# Changing a minibinder's side chains against a DjlA-domain protein

The target was a co-chaperone DjlA N-terminal domain-containing protein from Bacteroidota.

Target sequence: MAISDYNLSGEQKRNIAHFASIVKLALADNVITEGEEEMLKRLAKRFHILEDKYNEIIETHEKYPVNTPHSYNERIAHLYDLVKMIYADNEVSGEEAVVLRKICVGLGFPTDNVEKVVDEAIHLVLNDNDLEEFTKAIKQANKI

Starting binder: MSSGESAEARRERRERLLFARASLKILGINIRAAEREGDEENYRFYRSRFERVFREFQRVKAQ

A model of the two together, with the target as the first chain:
Amino acid sequence: MAISDYNLSGEQKRNIAHFASIVKLALADNVITEGEEEMLKRLAKRFHILEDKYNEIIETHEKYPVNTPHSYNERIAHLYDLVKMIYADNEVSGEEAVVLRKICVGLGFPTDNVEKVVDEAIHLVLNDNDLEEFTKAIKQANKI
Amino acid sequence: MSSGESAEARRERRERLLFARASLKILGINIRAAEREGDEENYRFYRSRFERVFREFQRVKAQ
């Protein structure tokens, strides 16, 4: 065990676990583009994950557990938090949307509808909708 | 040289197949996690999603 892992705060341990779950879903098919990798690096920075830990998570992502939500509202809340984190100060790119669609599949959204759900989620967050407004709109987008 | 429409249709089909394959692997991760945790509800939920994607994948592949 590395000494740096021993000294991590509880918040940092939670951030690492959360990021690792995202990476596990994004790399499920062991294929990543340069844009997807750039997005993951930006996300790691927002989670305050140092480069050495980032590289370890990427290399060993298959060994990390996945944390799946158990309710529809929980799935939507996780999506909200993730989109807010990714787009806090960045413009939308095609590669970011692809990773978000993969994550939506892992969160339990129907695969036939993930493009619509992701597009609506990004729009809602960029227009400063709160979780309550976001939830209502995502439920409507996901009905068909 | 074939029409752009024909080449475009092949690209779209390849992209659909690639995303379906990624989706199956992602759903497989969730199924295995549900099995390890004894979470029968999530197991059935993600199994159902997996089976739907698998049928679509096979249908598109056969085209």

Read every binding effect as a prediction, since structures and outcomes alike were computed rather than measured.

## 1. S23A, N42Y, F45Y

The binder changes S23A, N42Y and F45Y sharply reduced predicted binding. Originally, S23 in helix 1 touched target V105, while in helix 2, F45 rested against target R75 and G108 and N42 grazed R75. The mutant could not be placed reliably, leaving the cause unclear.

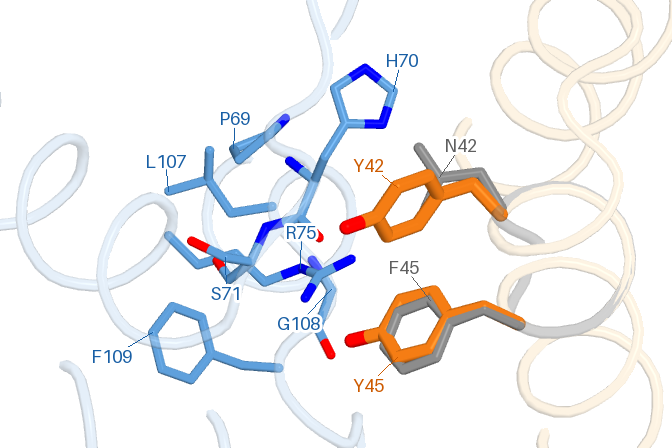
N42Y and F45Y overlaid on the earlier pose near target R75 and G108, with old side chains gray, new ones orange and target residues blue. The close-ups each come from a single predicted structure, whose polar contacts are dashed; the text follows the consensus of the predictions, so the two can differ.

## 2. L27Q, D39E, Y46R

With L27Q, D39E and Y46R, the mutant scored far below the incumbent, still the starting design. L27 had contacted target V105, while loop residue D39 and Y46 had hydrogen-bonded to target H70 and the G106 backbone, respectively. No dependable complex emerged, perhaps because polar side chains replaced leucine and an aromatic ring.

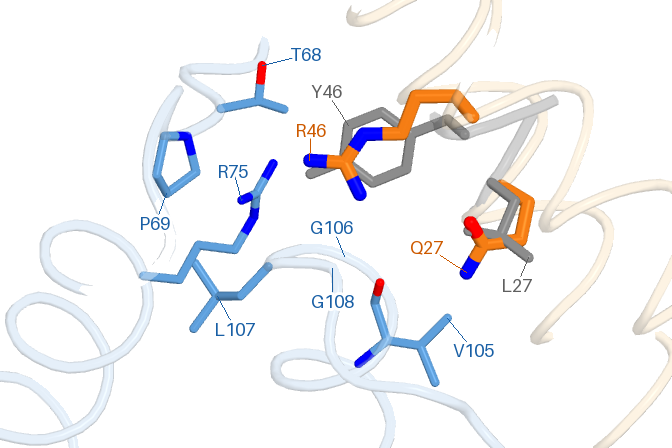
Y46R and L27Q overlaid on the earlier pose near target T68, V105 and G106.

## 3. F19L, I26L, A33S

F19L, I26L and A33S, all in helix 1, were predicted to be very harmful together. F19 and I26 had both leaned on target K102 and V105, whereas A33 only brushed target V66. Hydrophobic shape may have mattered, though the mutant's placement was uncertain.

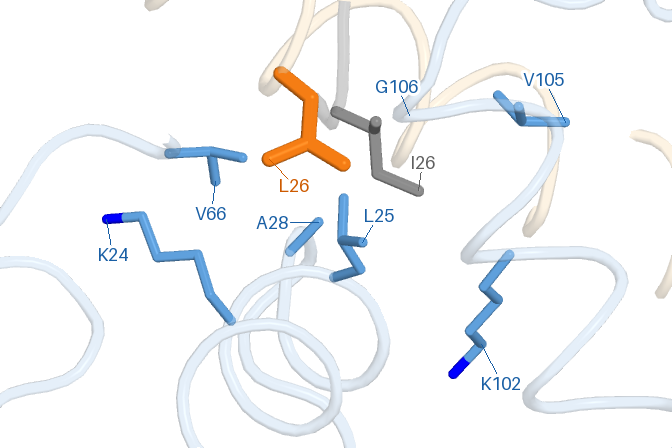
I26L beside target A28, K102 and V105.

## 4. S23T, D39F, F45A

Predicted binding fell steeply with S23T, D39F and F45A. The changes enlarged a side chain facing target V105, removed the hydrogen-bond partner of target H70 and deleted the ring beside target G108. Without a trustworthy pose, none could be singled out.

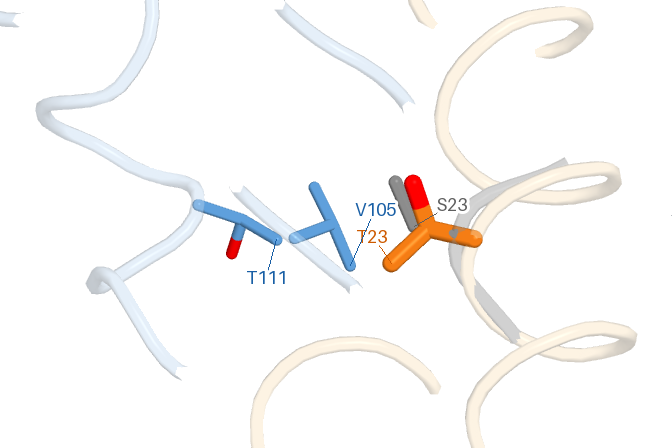
S23T overlaid on the earlier pose near target V105 and T111.

## 5. I26A, L27F, I29V

The I26A, L27F and I29V mutant scored far below the incumbent. Both isoleucines had covered target A28, and L27 had met target V105. Shrinking two side chains while enlarging their neighbor plausibly spoiled the fit, but no reliable structure showed how.

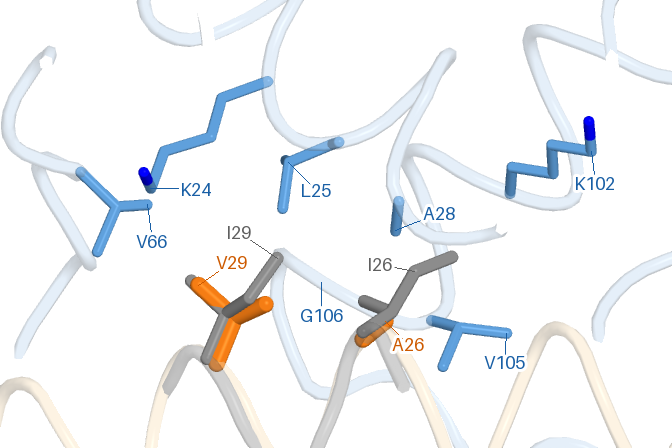
I26A and I29V overlaid on the earlier pose near target K24, A28 and V105.

## 6. F19M, K25T, R52K

Combining F19M, K25T and R52K greatly reduced predicted binding and left the pose unresolved. F19 had spanned target R101, K102, V105 and V114, and K25 had reached target A28 and D29. Flexible methionine and short threonine may have covered these surfaces poorly.

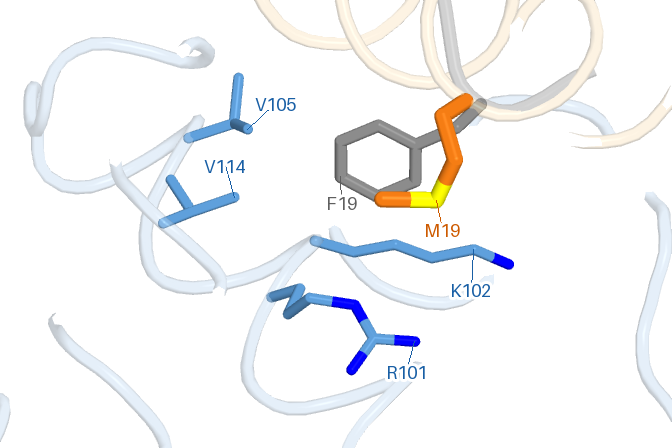
F19M overlaid on the earlier pose among target R101, K102, V105 and V114.

## 7. I29Q, R49K, R52K

I29Q, R49K and R52K were predicted to be harmful. Q29 kept isoleucine's contact with target A28 but lost K24 and V66, and binder K25 slipped off A28. K49 lacked arginine's hydrogen bond to the target G108 backbone, while position 52 still skimmed target D112. Lost packing and hydrogen bonding probably contributed.

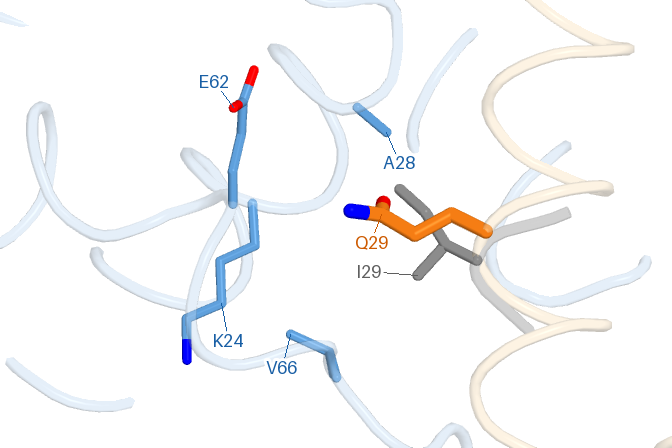
I29Q beside target K24, A28 and V66.

## 8. S23A, D39Q, Y46L

S23A, D39Q and Y46L put the mutant far below the incumbent, without a credible pose. Leucine could not reproduce the hydrogen bond from Y46 to the target G106 backbone, although the changes facing target V105 and H70 might also have mattered.

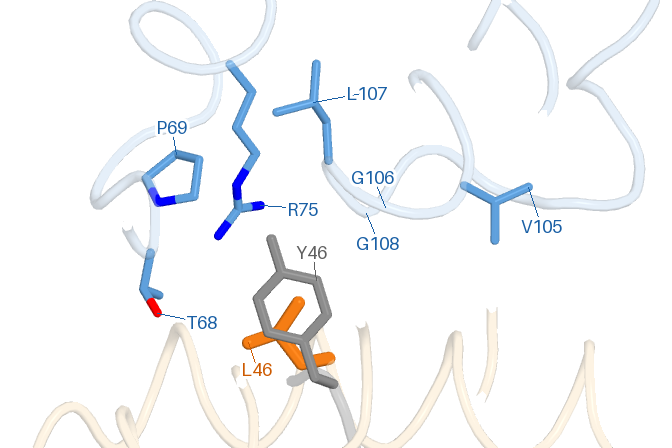
Y46L beside target T68, G106 and G108.

## 9. S23R, I26L, N42S

A large drop in predicted binding followed S23R, I26L and N42S. Arginine may have been too bulky where serine had met target V105, and I26L again reshaped a neighboring contact. The modeled complex was too uncertain to confirm either idea.

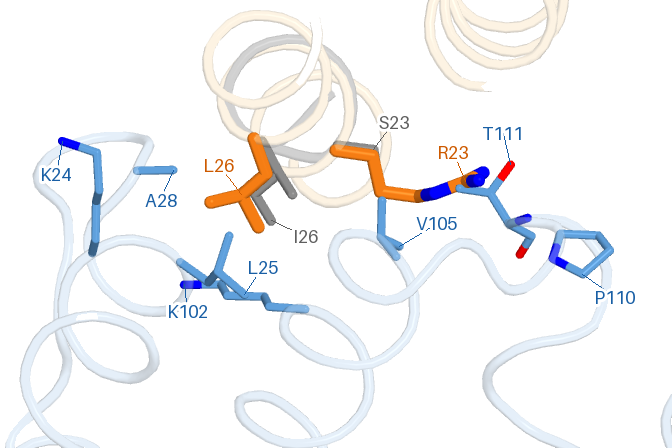
I26L and S23R overlaid on the earlier pose near target A28, K102 and V105.

## 10. S23E, F45L, R49E

Together, S23E, F45L and R49E were predicted to be severely harmful. They put a charge beside hydrophobic target V105, removed the ring against target G108 and reversed a charge near target P110. No convincing pose was available to separate these effects.

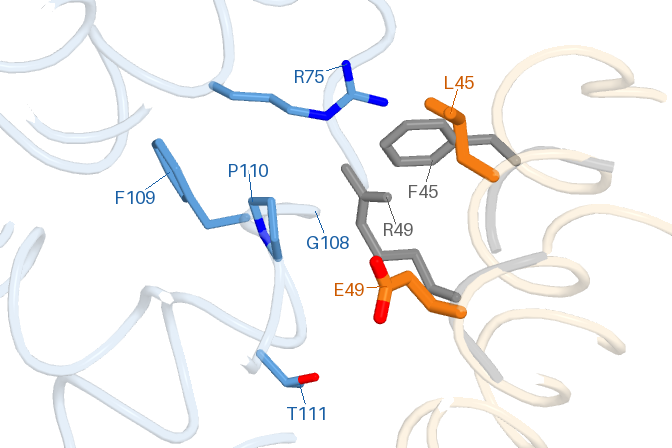
R49E and F45L overlaid on the earlier pose near target G108, P110 and T111.

## 11. R21K, S23A, R49E

With R21K, S23A and R49E, predicted binding improved, and this mutant became the incumbent. Where R49 had bonded to the target G108 backbone, E49 hydrogen-bonded to the backbone and side chain of target T111, whose amide and hydroxyl suit a carboxylate. A23 still touched target V105, and K21 grazed target D29.

Elsewhere, binder A22, I26 and F45 gained contact with target K102, L25 and P110, respectively. Binder I29 loosened from target A28, F45 left target R75, and Y46 lost its bond to target G106. S23A and R49E had each appeared in poorer mutants, so their companion changes apparently mattered.

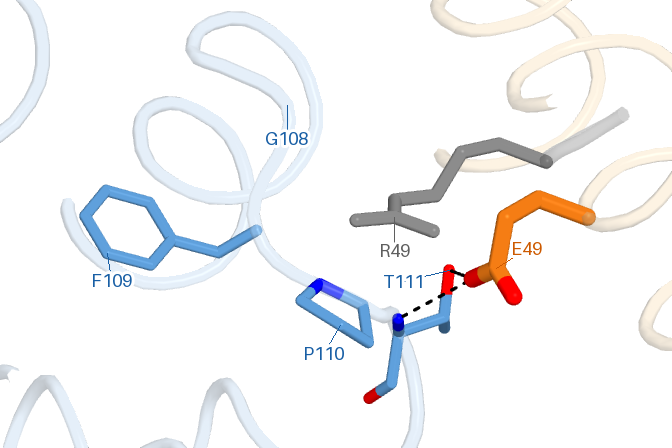
R49E beside target G108, P110 and T111.

## 12. N30D, F45Y, R52M

Adding N30D, F45Y and R52M gave a mutant that scored far below the new incumbent and had no reliable placement. N30 had hydrogen-bonded to the target G106 backbone, possibly as a donor, a role aspartate cannot fill. Methionine also ruled out the salt bridge that R52 now made with target D112.

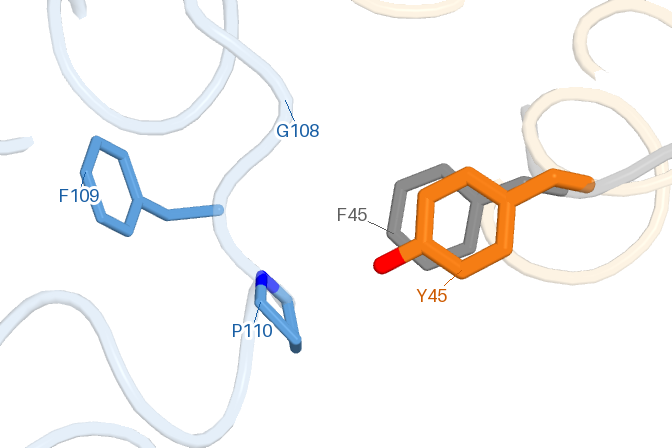
F45Y overlaid on the earlier pose near target G108, F109 and P110.

## 13. E37N, D39A, E49K

E37N, D39A and E49K strongly reduced predicted binding. E37 and D39 had only brushed target H70 in the incumbent, so losing the carboxylate at target T111 seemed the likelier cause, though the mutant's pose remained uncertain.

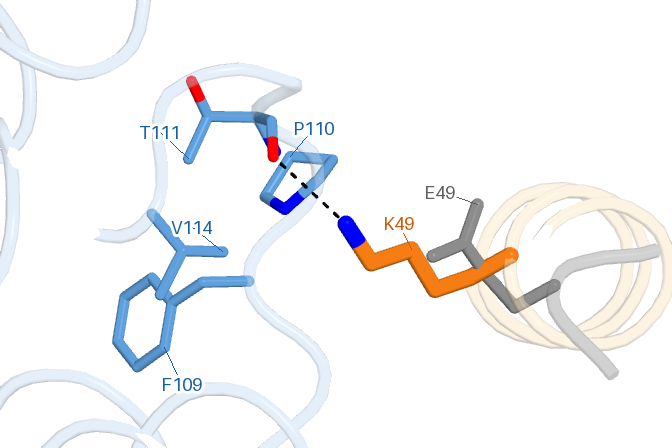
E49K beside target P110, T111 and V114.

## 14. I29Q, N42D, F45Y

The combination of I29Q, N42D and F45Y was predicted to be very harmful. I29 had lightly touched target K24, A28 and V66, and N42 had hydrogen-bonded to target R75. Aspartate might have suited that arginine, but no dependable structure emerged to explain the decline.

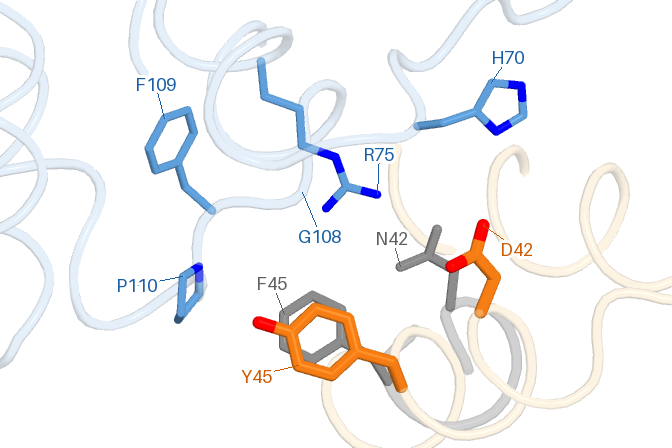
F45Y and N42D overlaid on the earlier pose near target R75 and G108.

## 15. I26M, I29V, F45H

Carrying I26M, I29V and F45H, the mutant scored far below the incumbent. I26 had nestled among target L25, A28, K102 and V105, and F45 against target G108 and P110. Disturbed hydrophobic packing was a plausible cause, though the binder could not be positioned with confidence.

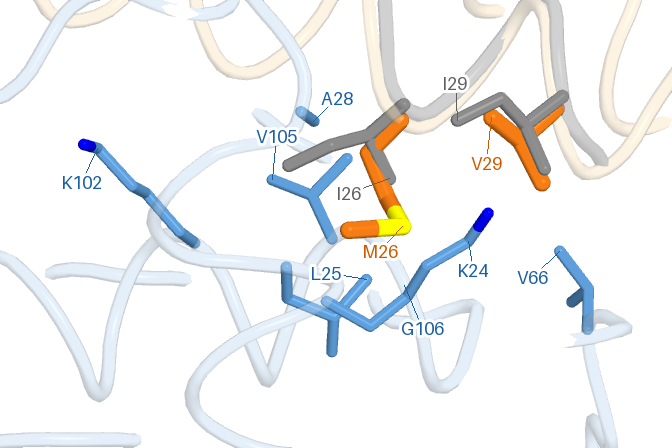
I26M and I29V overlaid on the earlier pose near target L25, A28 and V105.

## 16. K21F, A22I, F45M

Predicted binding was much reduced by K21F, A22I and F45M. F21 found no steady partner, I22 kept target K102 but lost D29, and M45 kept target G108 but lost P110. Binder F19, K25 and I26 also shed contacts, despite gains at F19, I29 and Y46. Extra bulk at position 22 may have shifted helix 1.

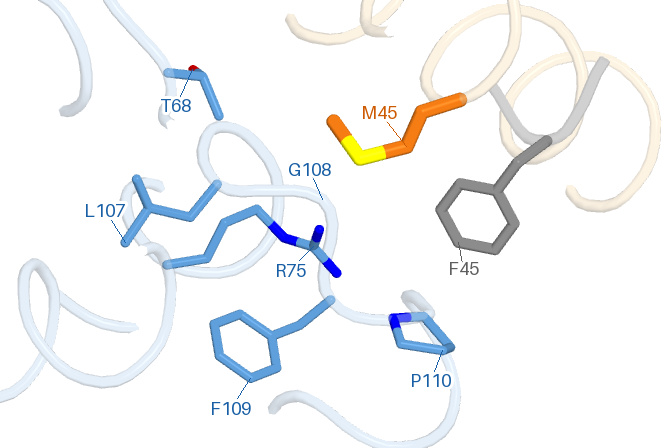
F45M beside target R75, G108 and P110.

## 17. N42E, F45Y, F54A

The N42E, F45Y and F54A mutant scored above the incumbent and replaced it. E42 turned a hydrogen bond with target R75 into a salt bridge, and binder Y46 gained a hydrogen bond to that arginine. Y45 no longer rested on target P110 but stayed against G108, hydrogen-bonding to its backbone. Position 54 had no steady target contact before or after.

F45Y had featured in three much poorer mutants, so its hydroxyl was no guarantee of improvement. Glutamate's charge and reach may have made this combination favorable.

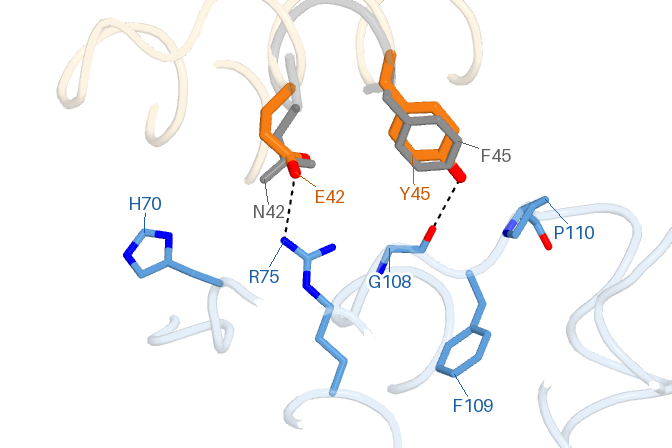
F45Y and N42E beside target R75 and G108.

## 18. A7P, A20L, K61A

A7P, A20L and K61A left predicted binding essentially unchanged, and the incumbent stayed. None of these helical positions steadily contacted the target before or after, which probably explained the tolerance.

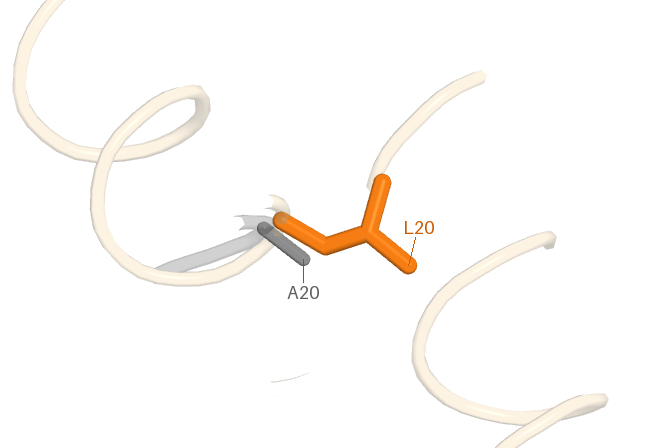
A20L, with no target residue close enough to draw.

## What the predictions favored

The best design was mutant 17, which scored far above the start and had a confidently modeled interface. It carried R21K, S23A, N42E, F45Y, R49E and F54A.

Final binder: MSSGESAEARRERRERLLFAKAALKILGINIRAAEREGDEEEYRYYRSEFERVAREFQRVKAQ

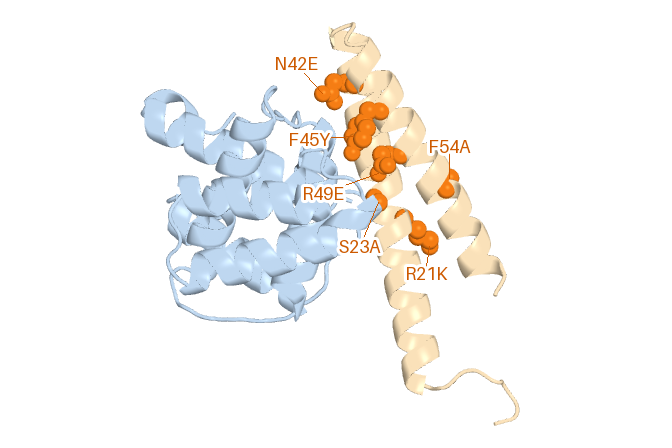
The final complex, with the target pale blue, the binder pale orange and side chains differing from the start as orange spheres.

On binder helix 1, the predictions favored hydrophobic F19, I26 and L27 around target V105, with small alanines at 22 and 23. I29 covered target K24 and V66, K25 lay against target A28, and N30 offered an amide to the target G106 backbone.

On helix 2, they favored matched polar partners: binder E42 and Y46 for target R75, Y45 for the target G108 backbone, E49 for target T111, and R52 for target D112.

Combinations to avoid included those that reshaped F19 or I26, added bulk at 22 or 23, removed the rings at 45 or 46, or put lysine at 49. Because every mutant carried several changes, these single-position preferences remained inferences.